# Side-chain swaps in a calmodulin minibinder

The target is a calmodulin from Ciliophora, a member of the EF-hand family of calcium sensors. The site lies in the C-terminal half of the sequence shown, where helices and loops form a hydrophobic surface bordered by acidic residues.

Target sequence: MNLSEDDIQFCQKAFSDYDEDGLGSINVSDLKLALDNIGCQLKEEELFKMISEVDEQNTGQIKFSDFLAIYYKLKYKNLSQDDQDTLDAFVAMGGNADKSGKVDAVELIRIVKEEFQMTIDIEGLIKEVDEDGSGEIEYSEFYQLLCSGYANEGN

Starting design: SEAEEIRKLQKSIRNLIKLIKKLRDYIEENPGADPEIVEAVREAIREDGRDLSINFEELMRRRRQ

Structure prediction before any mutation:
Amino acid sequence: MNLSEDDIQFCQKAFSDYDEDGLGSINVSDLKLALDNIGCQLKEEELFKMISEVDEQNTGQIKFSDFLAIYYKLKYKNLSQDDQDTLDAFVAMGGNADKSGKVDAVELIRIVKEEFQMTIDIEGLIKEVDEDGSGEIEYSEFYQLLCSGYANEGN
Amino acid sequence: SEAEEIRKLQKSIRNLIKLIKKLRDYIEENPGADPEIVEAVREAIREDGRDLSINFEELMRRRRQ
Repeated sequence: MNLSEDDIQFCQKAFSDYDEDGLGSINVSDLKLALDNIGCQLKEEELFKMISEVDEQNTGQIKFSDFLAIYYKLKYKNLSQDDQDTLDAFVAMGGNADKSGKVDAVELIRIVKEEFQMTIDIEGLIKEVDEDGSGEIEYSEFYQLLCSGYANEGN
Repeated sequence: SEAEEIRKLQKSIRNLIKLIKKLRDYIEENPGADPEIVEAVREAIREDGRDLSINFEELMRRRRQ
């Protein structure tokens, strides 16, 4: 599980509010509140699903490792969906589904300005990610431009 | 939060890119496509893009403060 130290500390603070005895576990009834504190607002159906996956033996207790796994799944689920959307857009712009290939920066600028009629400084944003100034946007740069707006959440 | 608004903006741009690609594919596969319907879709895309630009510029101003 590849979580940042900041993610772990973030989860630890939220978990500790409900770990009254410091035993490293919280009651499942408190799980929703702890998840709300870290911005993971789940519908009741999703919450029950997550509980069943981590508390398979119906102990009624959630360990910190389970809480962290839930946070990771939710972050990964969102990243996986965003990742797929980003890959689909990359392919739509001429890239390949295996993340190889490149997107022409001039064409991306044209679409944003002409087809979407957006007034954002897309040239400036592309310059931030196109480190070699090639005018060709690789998947990692495309991802940084259109998906990686959550740097503080990923730190 | 700013992070959530940036995420929404990025997602909207990704969806618009996919939509314009689907429109281009539709036109190529359907030479007799009704030009009025095609233009209505293009106008909807442009309207969404202009609305997103307003939200994005406001976000960038807040980040600079």

The 65-residue minibinder meets this site with two helices. Each variant is made from the running best and compared with it. All structures, and all gains, losses and ties in binding, are computed estimates rather than measurements.

## Helix 1 and the surface around target Phe116

The swap I17A shortens binder Ile17, which rests against target Ala89, Met93 and Phe116. In the presence of I17A, predicted binding to the target appears diminished. The variant cannot be placed reliably, so its contacts are unknown, but alanine probably leaves this hydrophobic patch underfilled. Ile17 stays.

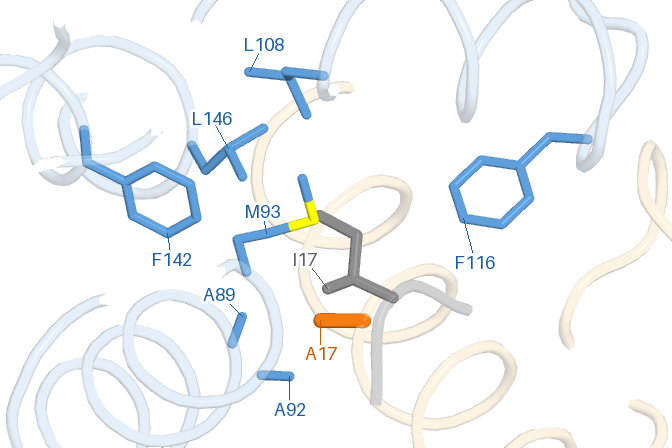
I17A laid onto the earlier pose, with the old side chain in gray, the new one in orange and target residues, including Ala89, Met93 and Phe116, in blue. Only one of the repeated predictions is pictured each time, with dashes for its possible hydrogen bonds; the text counts only contacts that most of the models share.

One turn along helix 1, I20H replaces an isoleucine that contacts target Glu115 and Phe116. Predicted binding by the I20H variant far surpasses that of the running best. His20 keeps both contacts and adds target Ile111, while binder Arg42 loses its salt bridge to Glu115. A polar ring may suit this boundary between hydrophobic and charged surface better than isoleucine does. The swap is carried forward.

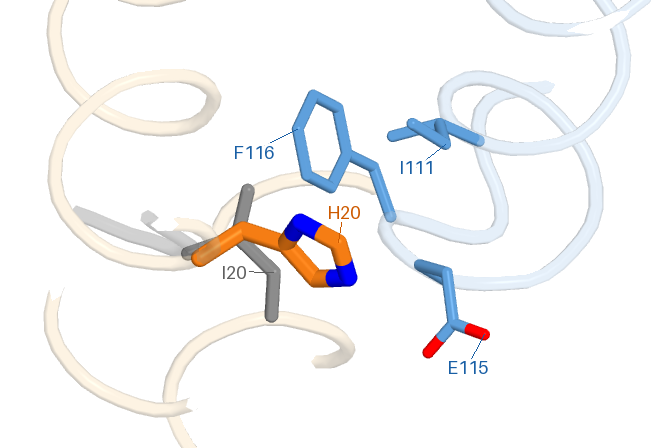
I20H beside target Ile111, Glu115 and Phe116.

H20R exchanges that histidine, lying against target Ile111, Glu115 and Phe116, for arginine. The computed result is tighter binding to the target. Arg20 retains these neighbors and forms salt bridges with target Glu107 and Glu115, which plausibly outweigh its proximity to the positive target Arg110. Binder Gln10 also gains a hydrogen bond to the backbone of target Gly149. This variant becomes the running best.

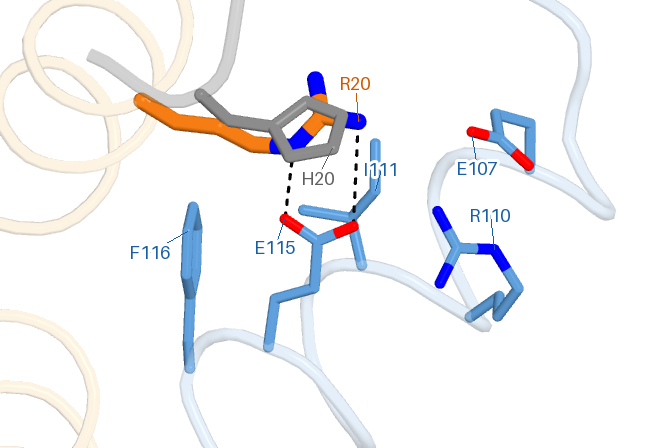
H20R among target Glu107, Arg110, Ile111, Glu115 and Phe116.

Q10S and L16V together shorten two helix 1 side chains. Gln10 hydrogen bonds to the target backbone at Leu145 and Gly149 and lies against Leu146 and Cys147, while Leu16 contacts target Phe116. With both swaps present, predicted binding appears greatly diminished, and no dependable bound structure emerges. The shorter residues may fail to reach their partners, but their effects cannot be separated. Neither is kept.

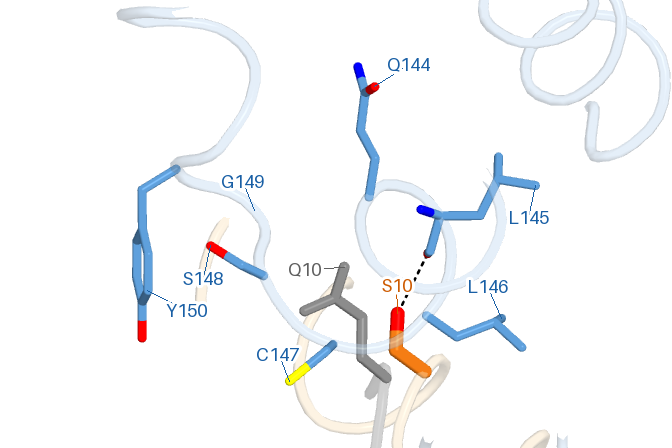
Q10S beside the target segment from Gln144 to Tyr150.

L16I and R20T alter both the leucine on target Phe116 and the arginine paired with target Glu107 and Glu115. Modelled binding by this variant falls far behind that of the running best. Ile16 contacts Glu115 and Phe116, but Thr20 only grazes target Ile111 and Glu115, and binder Ile13 shifts from target Met118 to Phe116. Losing the salt bridges is a likely cost, although this variant isolates neither swap. Both are dropped.

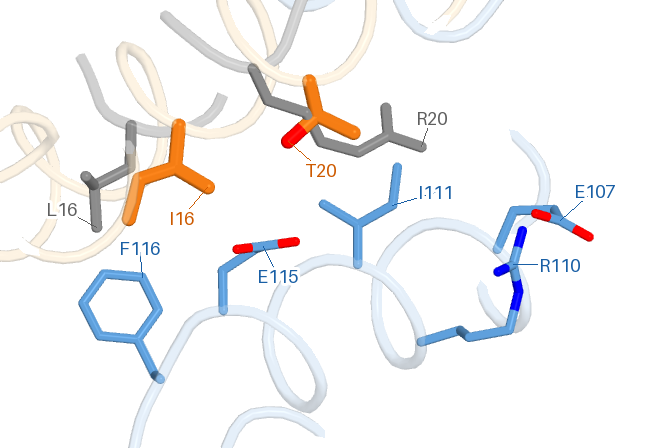
R20T and L16I with target Glu107, Arg110, Ile111, Glu115 and Phe116.

## Both helices at target Phe116 and Gln117

On helix 2, I45L replaces an isoleucine that also leans on target Phe116. Much weaker binding is computed for I45L. The variant's position on the target is uncertain, so contacts cannot explain the loss. Because the two residues are isomers, side-chain shape may matter here. The running best keeps Ile45.

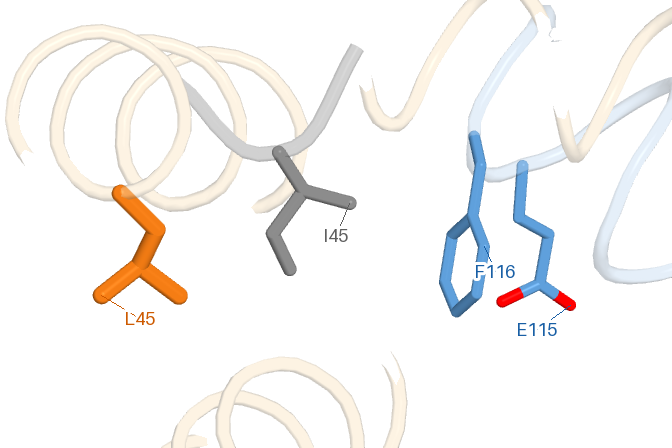
I45L laid onto the earlier pose, near target Glu115 and Phe116.

L16Q puts a polar amide in place of the helix 1 leucine touching target Phe116. In its presence, predicted binding appears sharply reduced. Gln16 still reaches Phe116, but binder Arg20 loses contact with that ring, and binder Arg50 loses its hydrogen bond to target Gln117. Glutamine is probably a poorer partner for the aromatic surface, since burying an unpaired amide is costly. Leu16 is retained.

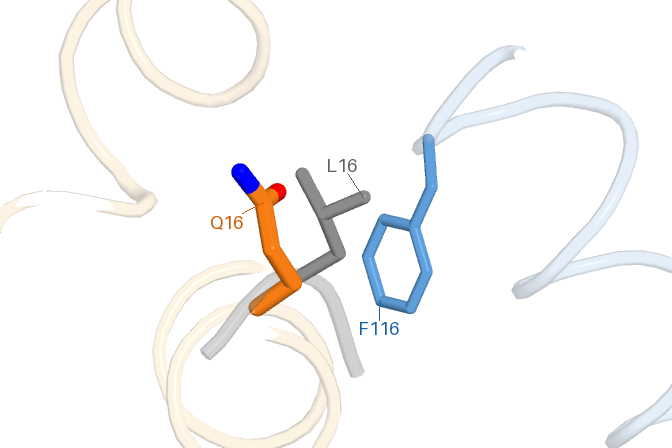
L16Q next to target Phe116.

R46K preserves the charge of a helix 2 arginine that lies against target Gln117. Predicted binding by the R46K variant trails that of the running best by a wide margin. No reliable arrangement of the complex is available to show why. One possibility is that the flat guanidinium group supplies packing that lysine cannot. Arg46 stays.

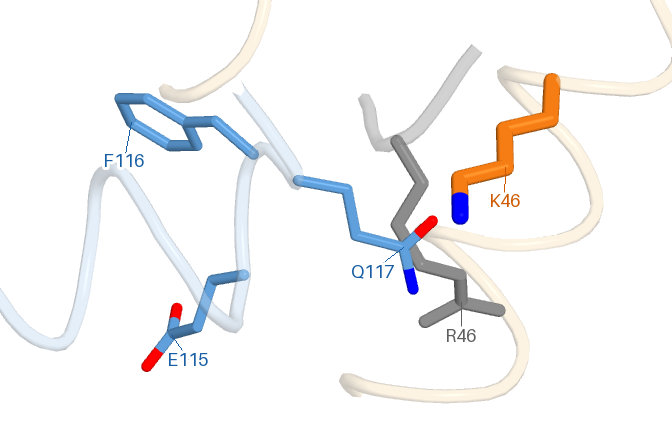
R46K laid onto the earlier pose, with target Glu115, Phe116 and Gln117.

## The target's C-terminal segment and the loop around Thr119

Near the start of helix 1, R7V replaces an arginine that only brushes target Cys147 and Gly149. Computed binding is essentially unaltered. Val7 makes no persistent contact with the target, suggesting that this position contributes little in this design. The swap is not adopted.

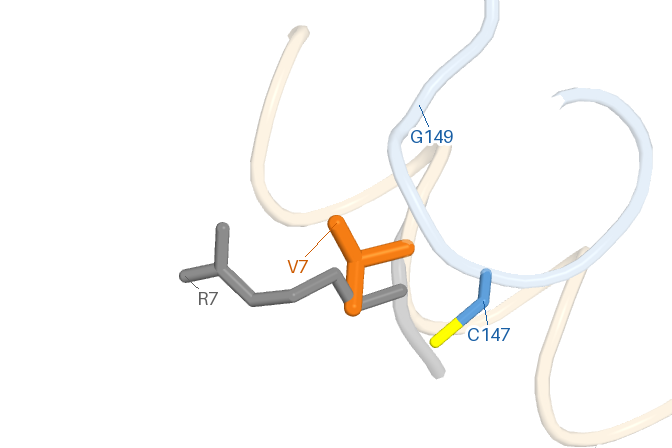
R7V near target Cys147 and Gly149.

F56Y adds a hydroxyl to the helix 2 phenylalanine resting on target Ile120. In the presence of F56Y, predicted binding appears enhanced. Tyr56 rests on the same residue with no new hydrogen bond evident, so the contacts do not explain the gain. The swap joins the running best.

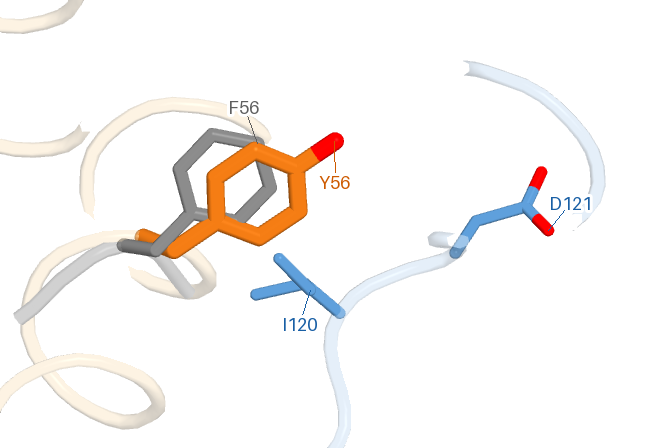
F56Y beside target Ile120 and Asp121.

One turn earlier, S53Y enlarges a serine that hydrogen bonds to the backbone of target Thr119. Binding by the S53Y variant is predicted to fall far short of the running best. Tyr53 contacts and hydrogen bonds to Thr119, but binder Glu57 loses its own bond to that residue. Binder Tyr56 leaves target Ile120, which binder Leu9 now touches. The bulky ring seems to disturb the seating of helix 2, and Ser53 is kept.

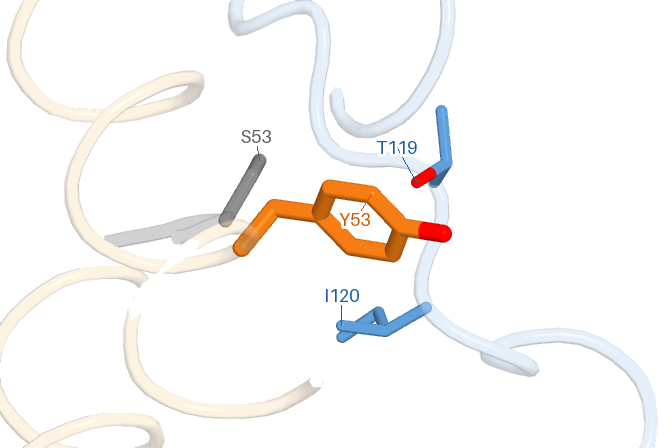
S53Y with target Thr119 and Ile120, the old binder laid onto the new pose.

Q10K and N55Q change one residue on each helix. Gln10 bonds to the target backbone at Leu145 and Gly149, whereas Asn55 has no lasting target contact. Tighter binding is computed for the pair. Lys10 hydrogen bonds instead to the backbone of target Gln144 and Ser148 and preserves the packing against Leu146 and Cys147, while Gln55 stays off the interface. Lysine may suit the carbonyls exposed at the end of this target helix, but neither swap can be credited alone. Both are carried forward.

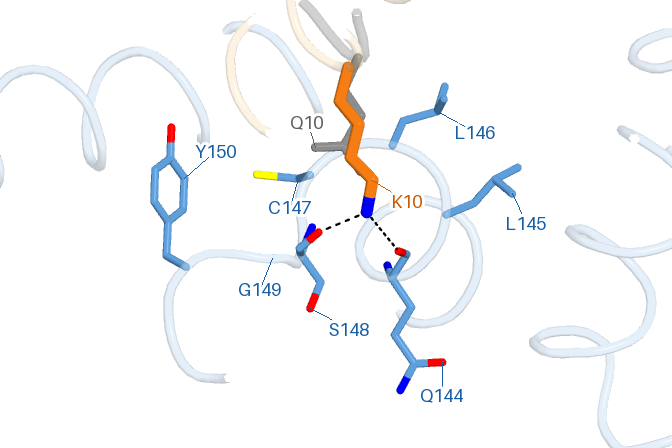
Q10K alongside target residues Gln144 through Tyr150.

## The binding face of helix 1

L16I, now on its own, moves the branch point of the leucine contacting target Phe116. With this swap, predicted binding appears diminished. Ile16 still touches Phe116, so any difference in fit is subtle, perhaps a poorer match of the β-branched side chain to the ring. The larger loss with L16I and R20T together suggests that R20T had its own cost, though the backgrounds differ. Leu16 remains.

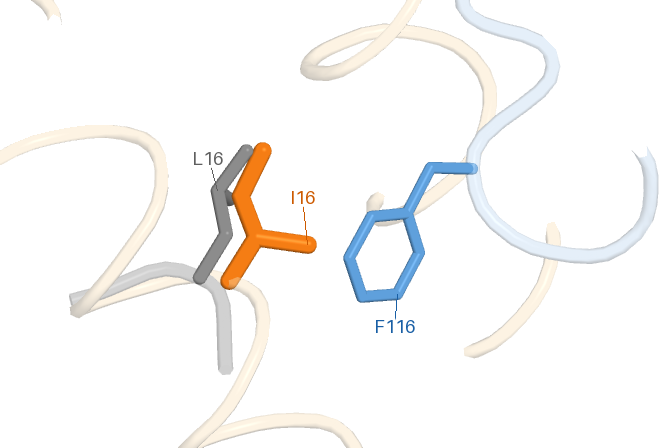
L16I against target Phe116.

I6L changes a binder isoleucine that has no stable contact with the target. Predicted binding by the I6L variant resembles that of the running best. Leu6 reaches target Gly149 and Tyr150, but these lie near the chain's end, where flexibility may make extra packing worth little. The running best is unchanged.

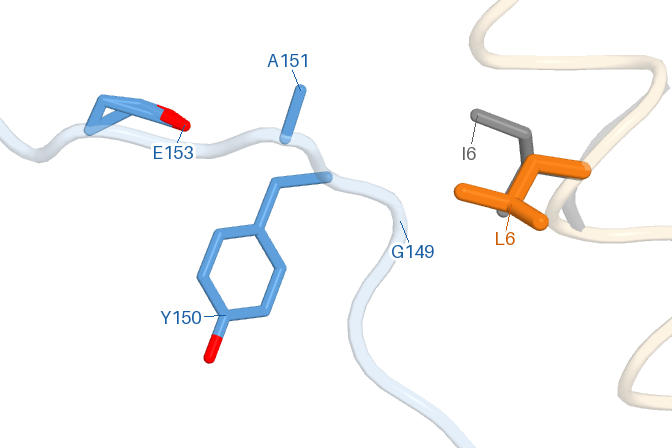
I6L near target Gly149, Tyr150, Ala151 and Glu153.

R14I removes an arginine that forms a salt bridge with target Asp82, hydrogen bonds to Thr86 and the Leu146 backbone, and touches Ala89. The computed outcome is weaker binding. Ile14 sits against target Asp85, Thr86 and Leu146 but makes none of those polar bonds. A new salt bridge from binder Lys18 to target Asp88 apparently fails to compensate, and Arg14 is retained.

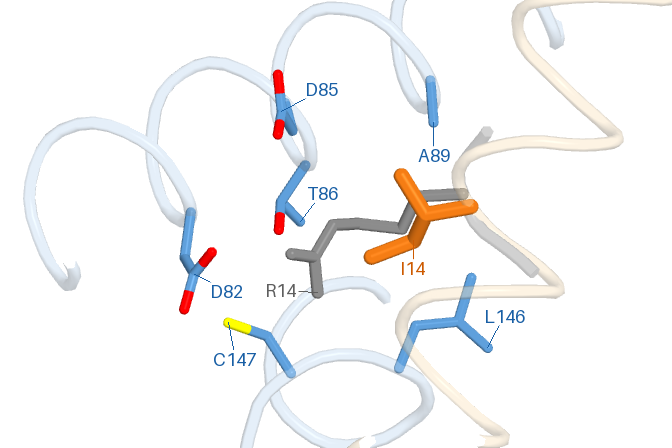
R14I among target Asp82, Asp85, Thr86, Ala89 and Leu146.

## Helix 2 against target Gln117 and Met118

G49A and R50E alter a glycine that skims target Phe116, Gln117 and Met118 and an arginine that hydrogen bonds to Gln117. In their presence, predicted binding appears greatly diminished. Ala49 contacts Phe116 and Met118, Glu50 finds no steady partner, and binder Arg46 loses contact with Gln117. The methyl group may crowd a close approach, or the added negative charge may be unfavorable near an acidic target. The effects are not separated, and neither swap is kept.

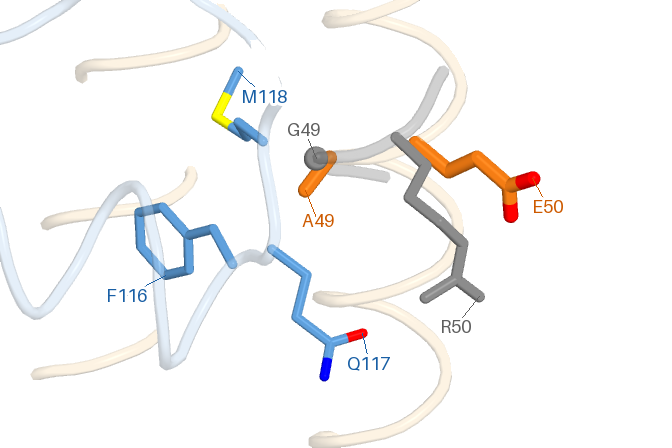
G49A and R50E facing target Phe116, Gln117 and Met118.

## The whole interface

The best design overall carries Q10K, I20R, N55Q and F56Y. It is predicted to bind far better than the starting design, and its interface is modelled with confidence.

Final design: SEAEEIRKLKKSIRNLIKLRKKLRDYIEENPGADPEIVEAVREAIREDGRDLSIQYEELMRRRRQ

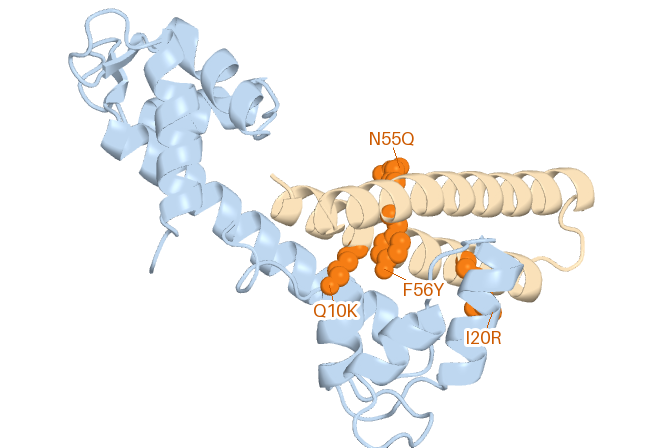
The final complex, with the target in pale blue, the binder in pale orange and the side chains that differ from the start as orange spheres.

The predictions favor a closely fitted hydrophobic center, with binder Leu16, Ile17 and Ile45 around target Phe116. Binder Ile13, never varied, extends this surface to target Met118 and Leu146. At the acidic border they favor long, positive side chains on the binder: Arg20 for target Glu107 and Glu115, and Arg14 for target Asp82. Binder Lys10, tested only together with Gln55, engages the target's C-terminal backbone.

Along the target loop from Gln117 to Ile120, the predictions favor binder Arg46, a small serine at position 53 and tyrosine over phenylalanine at position 56, with the Gly49 and Arg50 pair left intact. The swaps tried at binder positions 6 and 7 matter little. The changes to avoid are shrinking, rebranching or adding polarity to the hydrophobic center, placing a bulky ring at position 53, and giving up the arginines at positions 14, 20 and 46, the last even for lysine.